# Designing a minibinder against histidinol-phosphate aminotransferase

The target is a bacterial histidinol-phosphate aminotransferase.

Target sequence: MVDLKRFLVPWIDQVTPYGTEDILLAWSRPELKRMMVNENPIPPSEKVIRAIMEAARMGNRYPDNGPRLRAKIAKLYDLSPENVYLSHGSSEIIDMVMRLFVTPGDEVLLPNPTFSLYGIRARAVGGKVVAIDMTPDLQYDVPAMLRAVTPRTKVIIVCTPNNPTGDFISDEDLQKLVDLGIPTLIDEAYLEYHPEHESKAPLIRKYNHVIVAHTFSKAFGMAGIRFGYALADETMIQYFRKMQIPWNTTLLSMAAAEAALEEEEELRKKAAYNNAGVEYVVKELSKIPGLRPYYSHGNYVLIDATDAGVTGKEVVDYVFEKAGVILKAFAPLRGRDGFFRISLGTHEENSICVSAIKRFFENRKKEREA

Starting binder sequence: GKEEKEELFDELFQLIKEIMIKGRMGPDGELNRTQVKLTDEEDKEFNEAYDRFYEVYDEIKEIEKEELQ

Predicted starting complex, target first:
């Protein structure tokens, strides 16, 4: 038998796959409530489904790289189709940025906590993750990020609104990072929840090192359909094409995206549904002494239960066992181990989740007094 | 109909604005990044807007289902 380790990249043991155990569990047990990976509980519209079915009639043919769809997306931002790269979700864009700019030992600068895939894909190419803790009030610590820059810093990642903390980076702070002249990925995966908030896409007209990512996985409710796009200077997009896996987007996913882009009221309705749930979850959990829910501009709410005397894992385990709700716990930040996140569900699922969390704390209080 | 649906959308988007203001506006008039403490009256007003929001949402869904048939 061949010893495969002789031929693998030397950093292979630093690479871990994205964790999918909870998704696999949810598929095997459909009664469980999926509140852990920021899925939209509202499925695609009938119009989107019909567009997929029509495109499937040509499923025996390779796609044409979506020139009509690229033009439609470009028009949204007053850009050229040459500024648009269609992708297999935003995950491909994250991976592409690493493959383009990171050689072994190069550094990728990002906040902590943030989307775990950034670090996973950086390590997959032998890159080093430089993770800068958010401030105690969970904002970007841009002064600390600036101090962490070295000659090896090849990529800066900004998620805005940030997963899991839920807030935007300020324009002033973002400009300071962009001014460094280092390739910068601005991940706007959650921006469509707030159509009144302007995209940072216009930065690409002035800065050829800025890449703005969007996905259909969140507000559009197309996580399982796999579609996203990057906006960047034309020359940057040409480099993306050099590294592109051909036919990275399917006829089906492009048809779905094209149909979804024509449904402005549907998108606004999905965003409003989520945003009402965010307000509800924050309001109800704020009633629990020591619990610190954070307002969010995404489809999740981060909660810090440290001052209530519990770990995030303890809450997550209880809610799973007692209510069949899957949540996500987070690693400690600045010595605080009470962080967990709720991905917003239907209003019924949100109610069930909140009630289970309240019961956890009610039972804990009774046990202490006994 | 179309006119009823448009009125429901207008109500839906007005309600989300109302919910966001009620949930985020602190007693000093500033929006809070974390915990919001509502009076019992404010909490009741929030819940009324919140419940109405999902009623309107469901009414829109019913109209949309009928339009597909």
């Amino acid at each position: 038998m061949v010893d495969l380790k002789r031929f693998l990249v030397p950093w292979i043991d630093q690479v871990t796959p994205y964790g999918t155990e909870d998704i696999l569990l949810a598929w095997s047990r459909p009664e469980l409530k999926r509140m852990m990976v920021n899925e939209n509980p509202i499925p695609p519209s009938e119009k989107v489904i019909r567009a997929i079915m029509e495109a499937a009639r040509m499923g025996n043919r390779y796609p044409d790289n979506g020139p009509r769809l690229r033009a439609k997306i470009a028009k949204l931002y007053d850009l050229s189709p040459e500024n648009v790269y269609l992708s297999h979700g935003s995950s491909e864009i994250i991976d592409m940025v690493m493959r383009l700019f990171v050689t072994p030992g190069d550094e990728v600068l990002l906040p902590n906590p943030t989307f775990s895939l950034y670090g996973i894909r950086a390590r997959a190419v032998g890159g080093k993750v430089v993770a800068i803790d958010m401030t105690p009030d969970l904002q970007y610590d841009v002064p600390a990020m600036l101090r962490a820059v070295t000659p090896r810093t090849k990529v800066i990642i900004v998620c805005t609104p940030n997963n899991p903390t839920g807030d935007f980076i300020s324009d002033e702070d973002l400009q300071k990072l962009v001014d460094l002249g280092i390739p910068t990925l601005i991940d706007e995966a959650y921006l469509e929840y707030h159509p009144e908030h302007e995209s940072k896409a216009p930065l690409i007209r002035k800065y050829n090192h800025v890449i703005v990512a969007h996905t259909f996985s969140k507000a559009f409710g197309m996580a399982g359909i796999r579609f996203g796009y990057a906006l960047a200077d034309e020359t940057m997009i040409q480099y993306f094409r050099k590294m592109q896996i051909p036919w990275n987007t399917t006829l089906l996913s492009m048809a779905a995206a094209e149909a979804a882009l024509e449904e402005e009221e549907e998108l606004r309705k999905k965003a409003a549904y989520n945003n009402a749930g965010v307000e509800y979850v924050v309001k109800e959990l704020s009633k629990i002494p020591g619990l610190r829910p954070y307002y969010s501009h995404g489809n999740y709410v981060l909660i810090d239960a440290t001052d209530a005397g519990v770990t995030g894992k303890e809450v997550v385990d209880y809610v799973f066992e007692k209510a069949g709700v899957i949540l996500k716990a987070f690693a400690p930040l600045r010595g605080r181990d009470g962080f967990f996140r709720i991905s917003l569900g239907t209003h019924e699922e949100n109610s069930i989740c909140v009630s289970a969390i309240k019961r956890f704390f009610e039972n804990r209080k009774k046990e202490r007094e006994a | 109909g179309k006119e009823e649906k448009e009125e429901l959308f207008d109500e839906l988007f007005q309600l989300i604005k109302e919910i966001m203001i009620k949930g985020r506006m602190g007693p000093d008039g500033e929006l809070n990044r974390t915990q919001v403490k509502l009076t019992d009256e404010e909490d009741k007003e929030f819940n009324e807007a919140y419940d109405r929001f999902y009623e309107v949402y469901d009414e829109i869904k019913e109209i949309e289902k009928e339009e597909l048939q």

All structures and outcomes here are a model's predictions, untested by experiment.

## The helices and their connecting loop

Problem. In the binder's second helix, Tyr57 rests against target Lys269 and Tyr273. What does Y57H do?

Solution. The model finds this mutant less likely to bind, so the starting design remains the parent sequence. His57 keeps both partners, but its smaller, more polar ring may cover them less well.

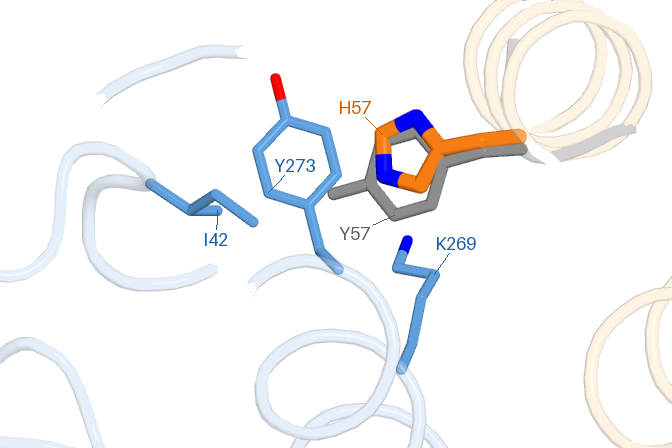
Y57H near target Lys269 and Tyr273, with the old side chain gray, the new one orange and target residues blue. Each close-up shows one of several predicted models, with close polar atoms joined by dashes; the text follows the consensus of the predictions, so the two can differ.

Problem. Binder Ile16, in the first helix, meets target Ala272, Asn275 and Ala276. The loop's Arg33 pairs with target Asp167, touches Tyr294 and hydrogen-bonds to the Thr165 and Tyr295 backbones. Phe46, in the second helix, lies against target Glu279, Tyr280 and Lys283. What follows from I16V, R33N and F46L?

Solution. Predicted binding becomes less likely, and the substitutions are dropped. Val16 keeps its partners, but Asn33 only grazes target Tyr295, and Leu46 retains just target Lys283. Lost loop bonds or aromatic packing could be responsible.

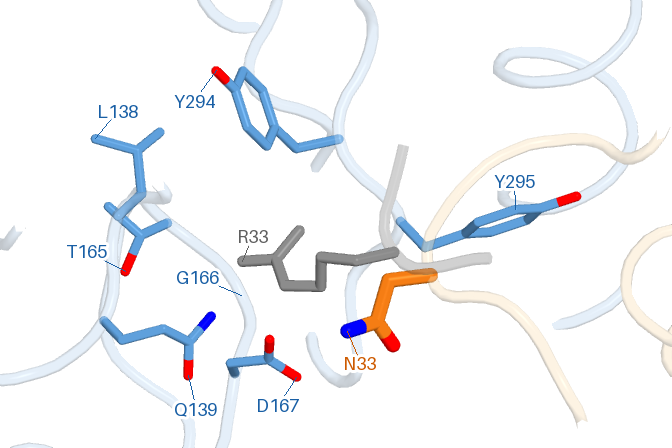
R33N beside target Thr165, Asp167, Tyr294 and Tyr295.

Problem. Binder Phe13, in the first helix, leans on target Arg268 and Lys269, while the binder's Gln14 and Glu42 have no lasting contacts. How do F13Y, Q14K and E42Q fare?

Solution. By the model, this mutant is more likely to bind, and it becomes the parent sequence. Tyr13 lies against target Glu265 and Arg268 and hydrogen-bonds to Glu265. Its hydroxyl may suit this polar patch, though the two charge changes could also contribute.

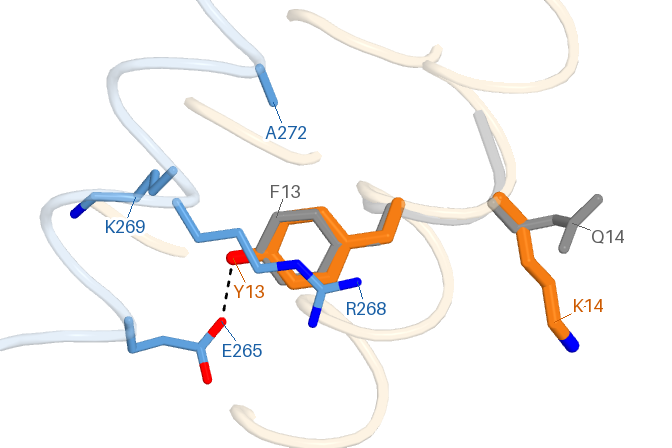
F13Y and Q14K with target Glu265, Arg268, Lys269 and Ala272.

## The margins of the interface

Problem. Binder Asn32, in the loop, brushes target Tyr295. Does N32S matter?

Solution. The predicted chance of binding is about the same, so the parent sequence stays. Ser32, also small and polar, makes the same glancing contact.

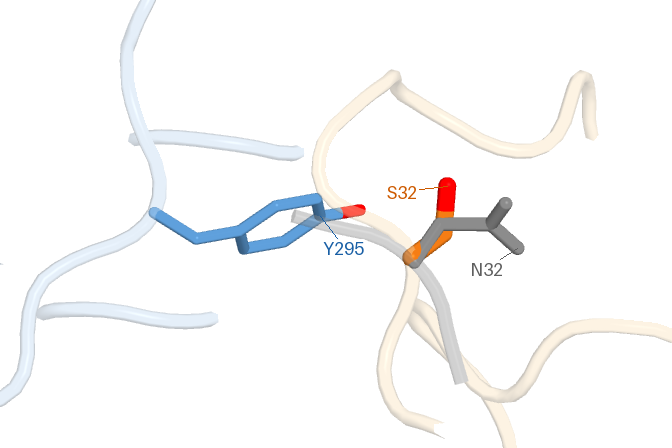
N32S next to target Tyr295.

Problem. Binder Glu7, in the first helix, has no regular target partner. What happens when E7K reverses its charge?

Solution. The model sees essentially no difference, and Glu7 is retained. Lys7 also finds no partner, probably lying too far from the target.

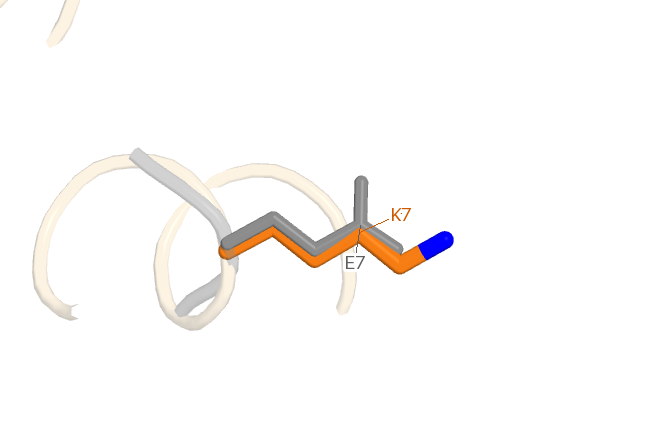
E7K, with no target residue close enough to draw.

Problem. Binder Lys65, late in the second helix, makes no persistent contact. What is the effect of K65A?

Solution. The mutant is about as likely to bind in the model and is not adopted. Alanine suits a helix, and shortening this side chain removes no target contact.

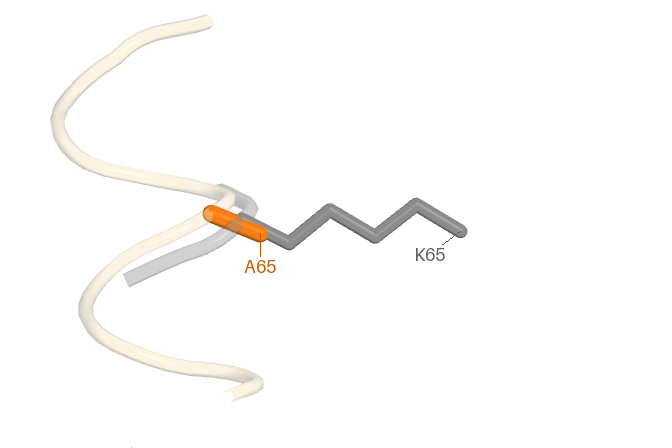
K65A, with no target residue in drawing range.

## The central patch and neighbouring loop

Problem. Binder Asn32 and Thr34 skim target Tyr295, with Thr34 also near target Arg292 and Tyr294. Binder Phe46 covers target Glu279, Tyr280 and Lys283. What do N32L, T34V and F46E do?

Solution. Binding is far less likely by the model, and the parent sequence stands. Leu32 still skims target Tyr295 and Val34 settles against Tyr294, but the new glutamate reaches only Lys283. Binder Tyr50 rearranges, and Tyr54 loses its bond to the target's Tyr273 backbone. Replacing a ring with an acid near target Glu279 is a plausible cause, though it is not tested alone.

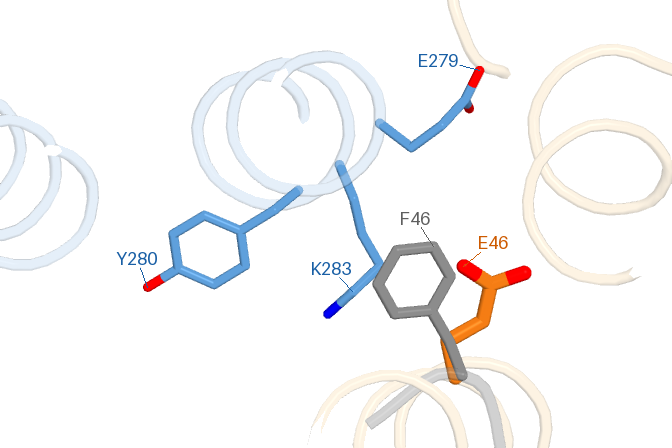
F46E with target Glu279, Tyr280 and Lys283.

Problem. Binder Arg24, in the first helix, forms a salt bridge with target Glu279 and touches Tyr295. Binder Arg33 bonds to target Asp167 and Tyr295, and Leu68, near the binder's end, meets target Glu46. How do R24L, R33L and L68R compare with the parent sequence?

Solution. The mutant is predicted to be less likely to bind and is set aside. Both salt bridges disappear, as does binder Gly23's backbone bond to target Tyr295, while Arg68 still meets target Glu46. Leucines cannot pair with acids, which may explain the decline.

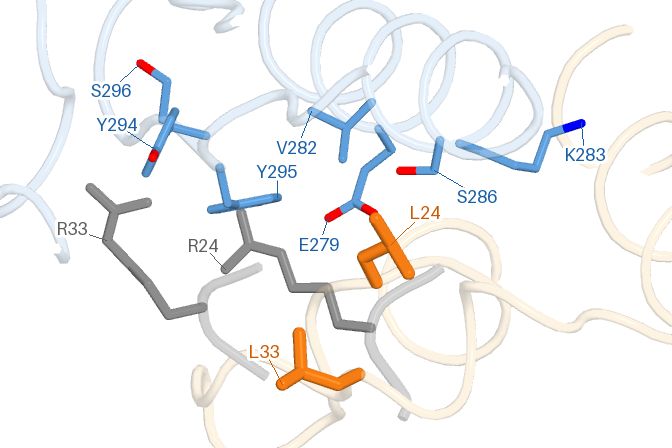
R24L and R33L near target Glu279, Tyr294 and Tyr295.

Problem. Binder Phe9, in the first helix, contacts target Glu265 and Lys269. In the loop, Asn32 brushes target Tyr295, and Arg33 bonds to target Asp167 and Tyr295. What comes of F9V, N32M and R33M?

Solution. The modelled likelihood of binding hardly moves, leaving the parent sequence in place. Val9 grazes target Glu265, Met32 has no partner, and Met33 rests on target His297. New binder contacts may compensate: Arg24 hydrogen-bonds to target Tyr295, Ile60 meets target Lys269, and Lys61 pairs with target Glu266. Arg33 thus appears replaceable in this setting.

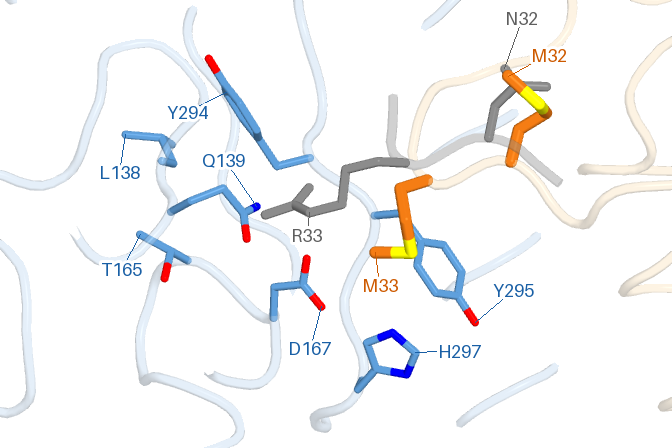
R33M and N32M near target Asp167, Tyr295 and His297.

Problem. In the binder's second helix, Phe46 covers target Glu279, Tyr280 and Lys283, Asn47 hydrogen-bonds to that lysine, and Leu68 meets target Glu46. What results from F46P, N47R and L68K?

Solution. The model rates binding far less likely, so none is kept. Pro46 and Arg47 lose touch with the target, Lys68 scarcely reaches target Glu46, and the binder shifts. Proline removes the aromatic ring and may distort the helix, although its share of the loss is uncertain.

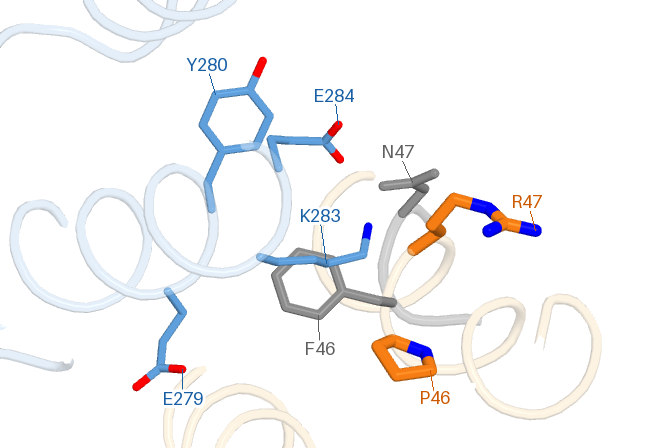
F46P and N47R with target Glu279, Tyr280, Lys283 and Glu284.

Problem. Binder Phe9 contacts target Glu265 and Lys269; Ile16 meets target Ala272, Asn275 and Ala276; and Asn47 bonds to target Lys283. How does a mutant with F9W, I16V and N47H fare?

Solution. It is far less likely to bind, according to the model, and is discarded. Trp9 keeps its partners, Val16 makes only faint contact, and His47 bonds to target Glu284 instead. Binder Tyr13 also loses target Glu265. The bulkier tryptophan and shorter valine may together seat the first helix poorly, but no substitution is isolated.

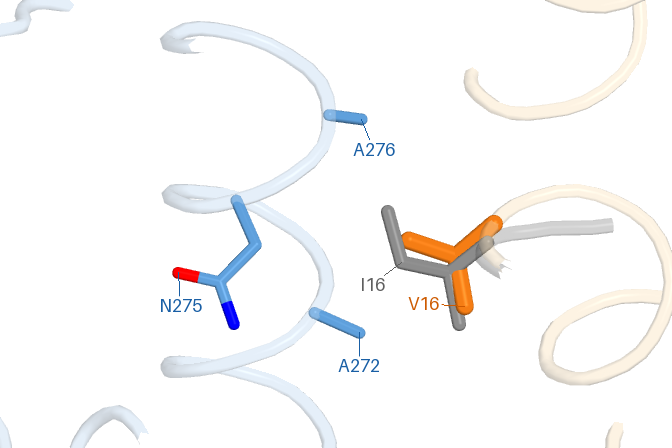
I16V beside target Ala272, Asn275 and Ala276.

Problem. Binder Arg24 pairs with target Glu279 and touches Tyr295. In the loop, Asn32 grazes target Tyr295, and Gln35 grazes target Ser286 and Pro293. What do R24Y, N32V and Q35L bring?

Solution. Predicted binding is far less likely, and the parent sequence is unchanged. The model cannot place this mutant reliably, so its contacts are unknown. Losing Arg24's charge is a candidate explanation, consistent with the mutant containing R24L.

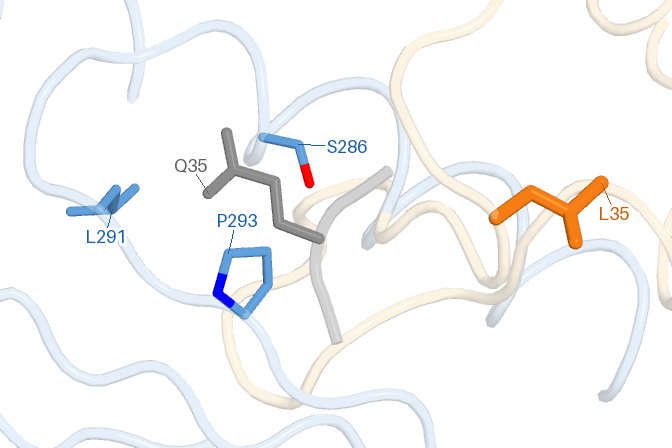
Q35L, overlaid on the parent's pose, near target Ser286, Leu291 and Pro293.

## The helical faces and their flanks

Problem. Binder Gly23 bonds through its backbone to target Tyr295. Binder Tyr54 lies against target Tyr273, Ala276 and His347 and hydrogen-bonds to the Tyr273 and Gly277 backbones. Binder Tyr57 covers target Lys269 and Tyr273. What happens with G23P, Y54R and Y57D?

Solution. This mutant is also rejected, being far less likely to bind in the model. No dependable arrangement emerges to explain why. Charged side chains probably substitute poorly for the rings, and proline may strain the first helix.

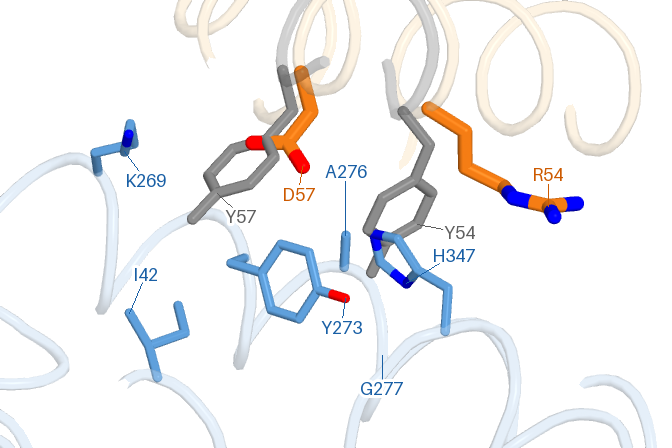
Y54R and Y57D with target Lys269, Tyr273, Gly277 and His347.

Problem. Binder Leu8, in the first helix, has no lasting target contact. What does L8E do?

Solution. The model judges the mutant far more likely to bind, making it the new parent sequence. Glu8 has no partner either, but its neighbours change: Glu6 forms a salt bridge with target Lys269, Asp10 forms one with target Arg268, and Phe9 meets target Ala272. Binder Phe9 and Tyr13 both leave target Glu265. Exchanging a hydrophobic side chain for an acid may reseat the helix against this basic patch, an indirect effect that the contacts suggest but cannot establish.

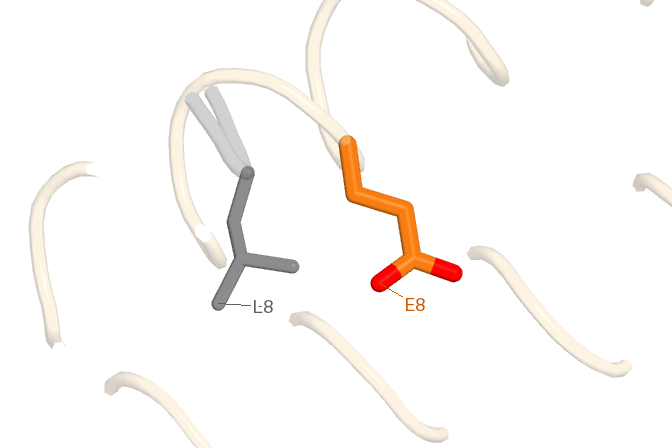
L8E, with the Leu8 binder overlaid on the mutant's pose and no target residue near enough to draw.

Problem. Binder Lys14 and the loop's Lys37 have no regular partners, while Gln35 just reaches target Ser286. What is the effect of K14E, Q35K and K37D?

Solution. Binding stays about equally likely by the model, and the substitutions are not carried forward. None of the new side chains engages the target, and binder Lys17's lost packing against target Glu279 appears tolerated.

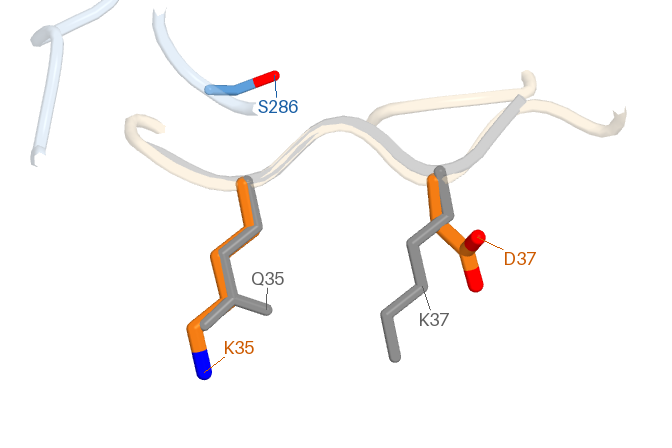
Q35K and K37D near target Ser286.

Problem. Binder Glu6 forms a salt bridge with target Lys269. What does shortening it through E6D do?

Solution. The prediction is practically unchanged, so Glu6 stays. Asp6 preserves the bridge, suggesting that either acid serves, although binder Glu64 loses its own bridge to that lysine.

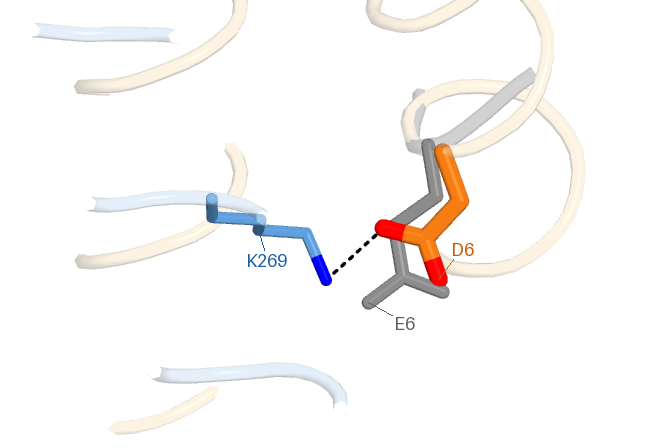
E6D beside target Lys269.

## The whole interface

The best design carries L8E, F13Y, Q14K and E42Q. By the model, it is far more likely to bind than the starting design, and its interface is confidently predicted.

Final binder sequence: GKEEKEEEFDELYKLIKEIMIKGRMGPDGELNRTQVKLTDEQDKEFNEAYDRFYEVYDEIKEIEKEELQ

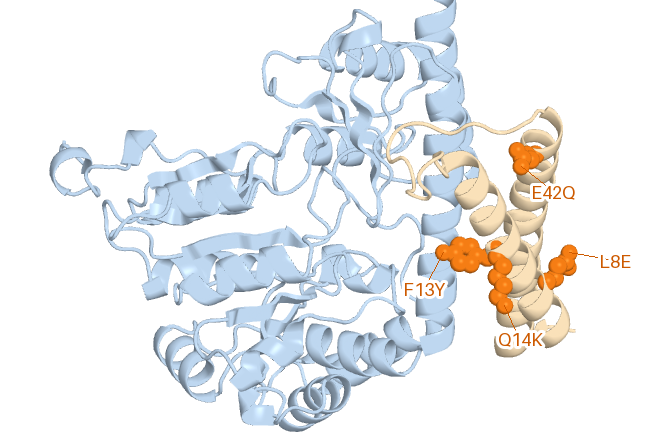
The final complex, with the target pale blue, the binder pale orange and side chains that differ from the start as orange spheres.

The predictions favor an aromatic face on the binder's second helix, with Phe46, Tyr50, Phe53, Tyr54 and Tyr57 covering the target surface around Tyr273, Ala276 and Tyr280. Beside it, binder Asp43 and Asn47 offer polar partners to target Lys283. The roles of Asp43, Tyr50 and Phe53 rest on contacts alone.

On the first helix, they favor glutamate over leucine at position 8, and acids at 6 and 10 facing target Lys269 and Arg268. In the final structure, binder Tyr13 hydrogen-bonds to target Asn275, while Ile16 and Lys17 engage target Glu279. Binder Arg24, now resting on target Tyr295, seems worth keeping. Arg33 ties the loop to target Asp167 and nearby backbone, though methionine is tolerated in one combination.

The predictions disfavor histidine at binder position 57. With less certainty, because those substitutions come in groups, they also argue against removing the rings at 46 and 54, shortening Ile16, replacing Arg24 or Asn47, and putting proline into either helix.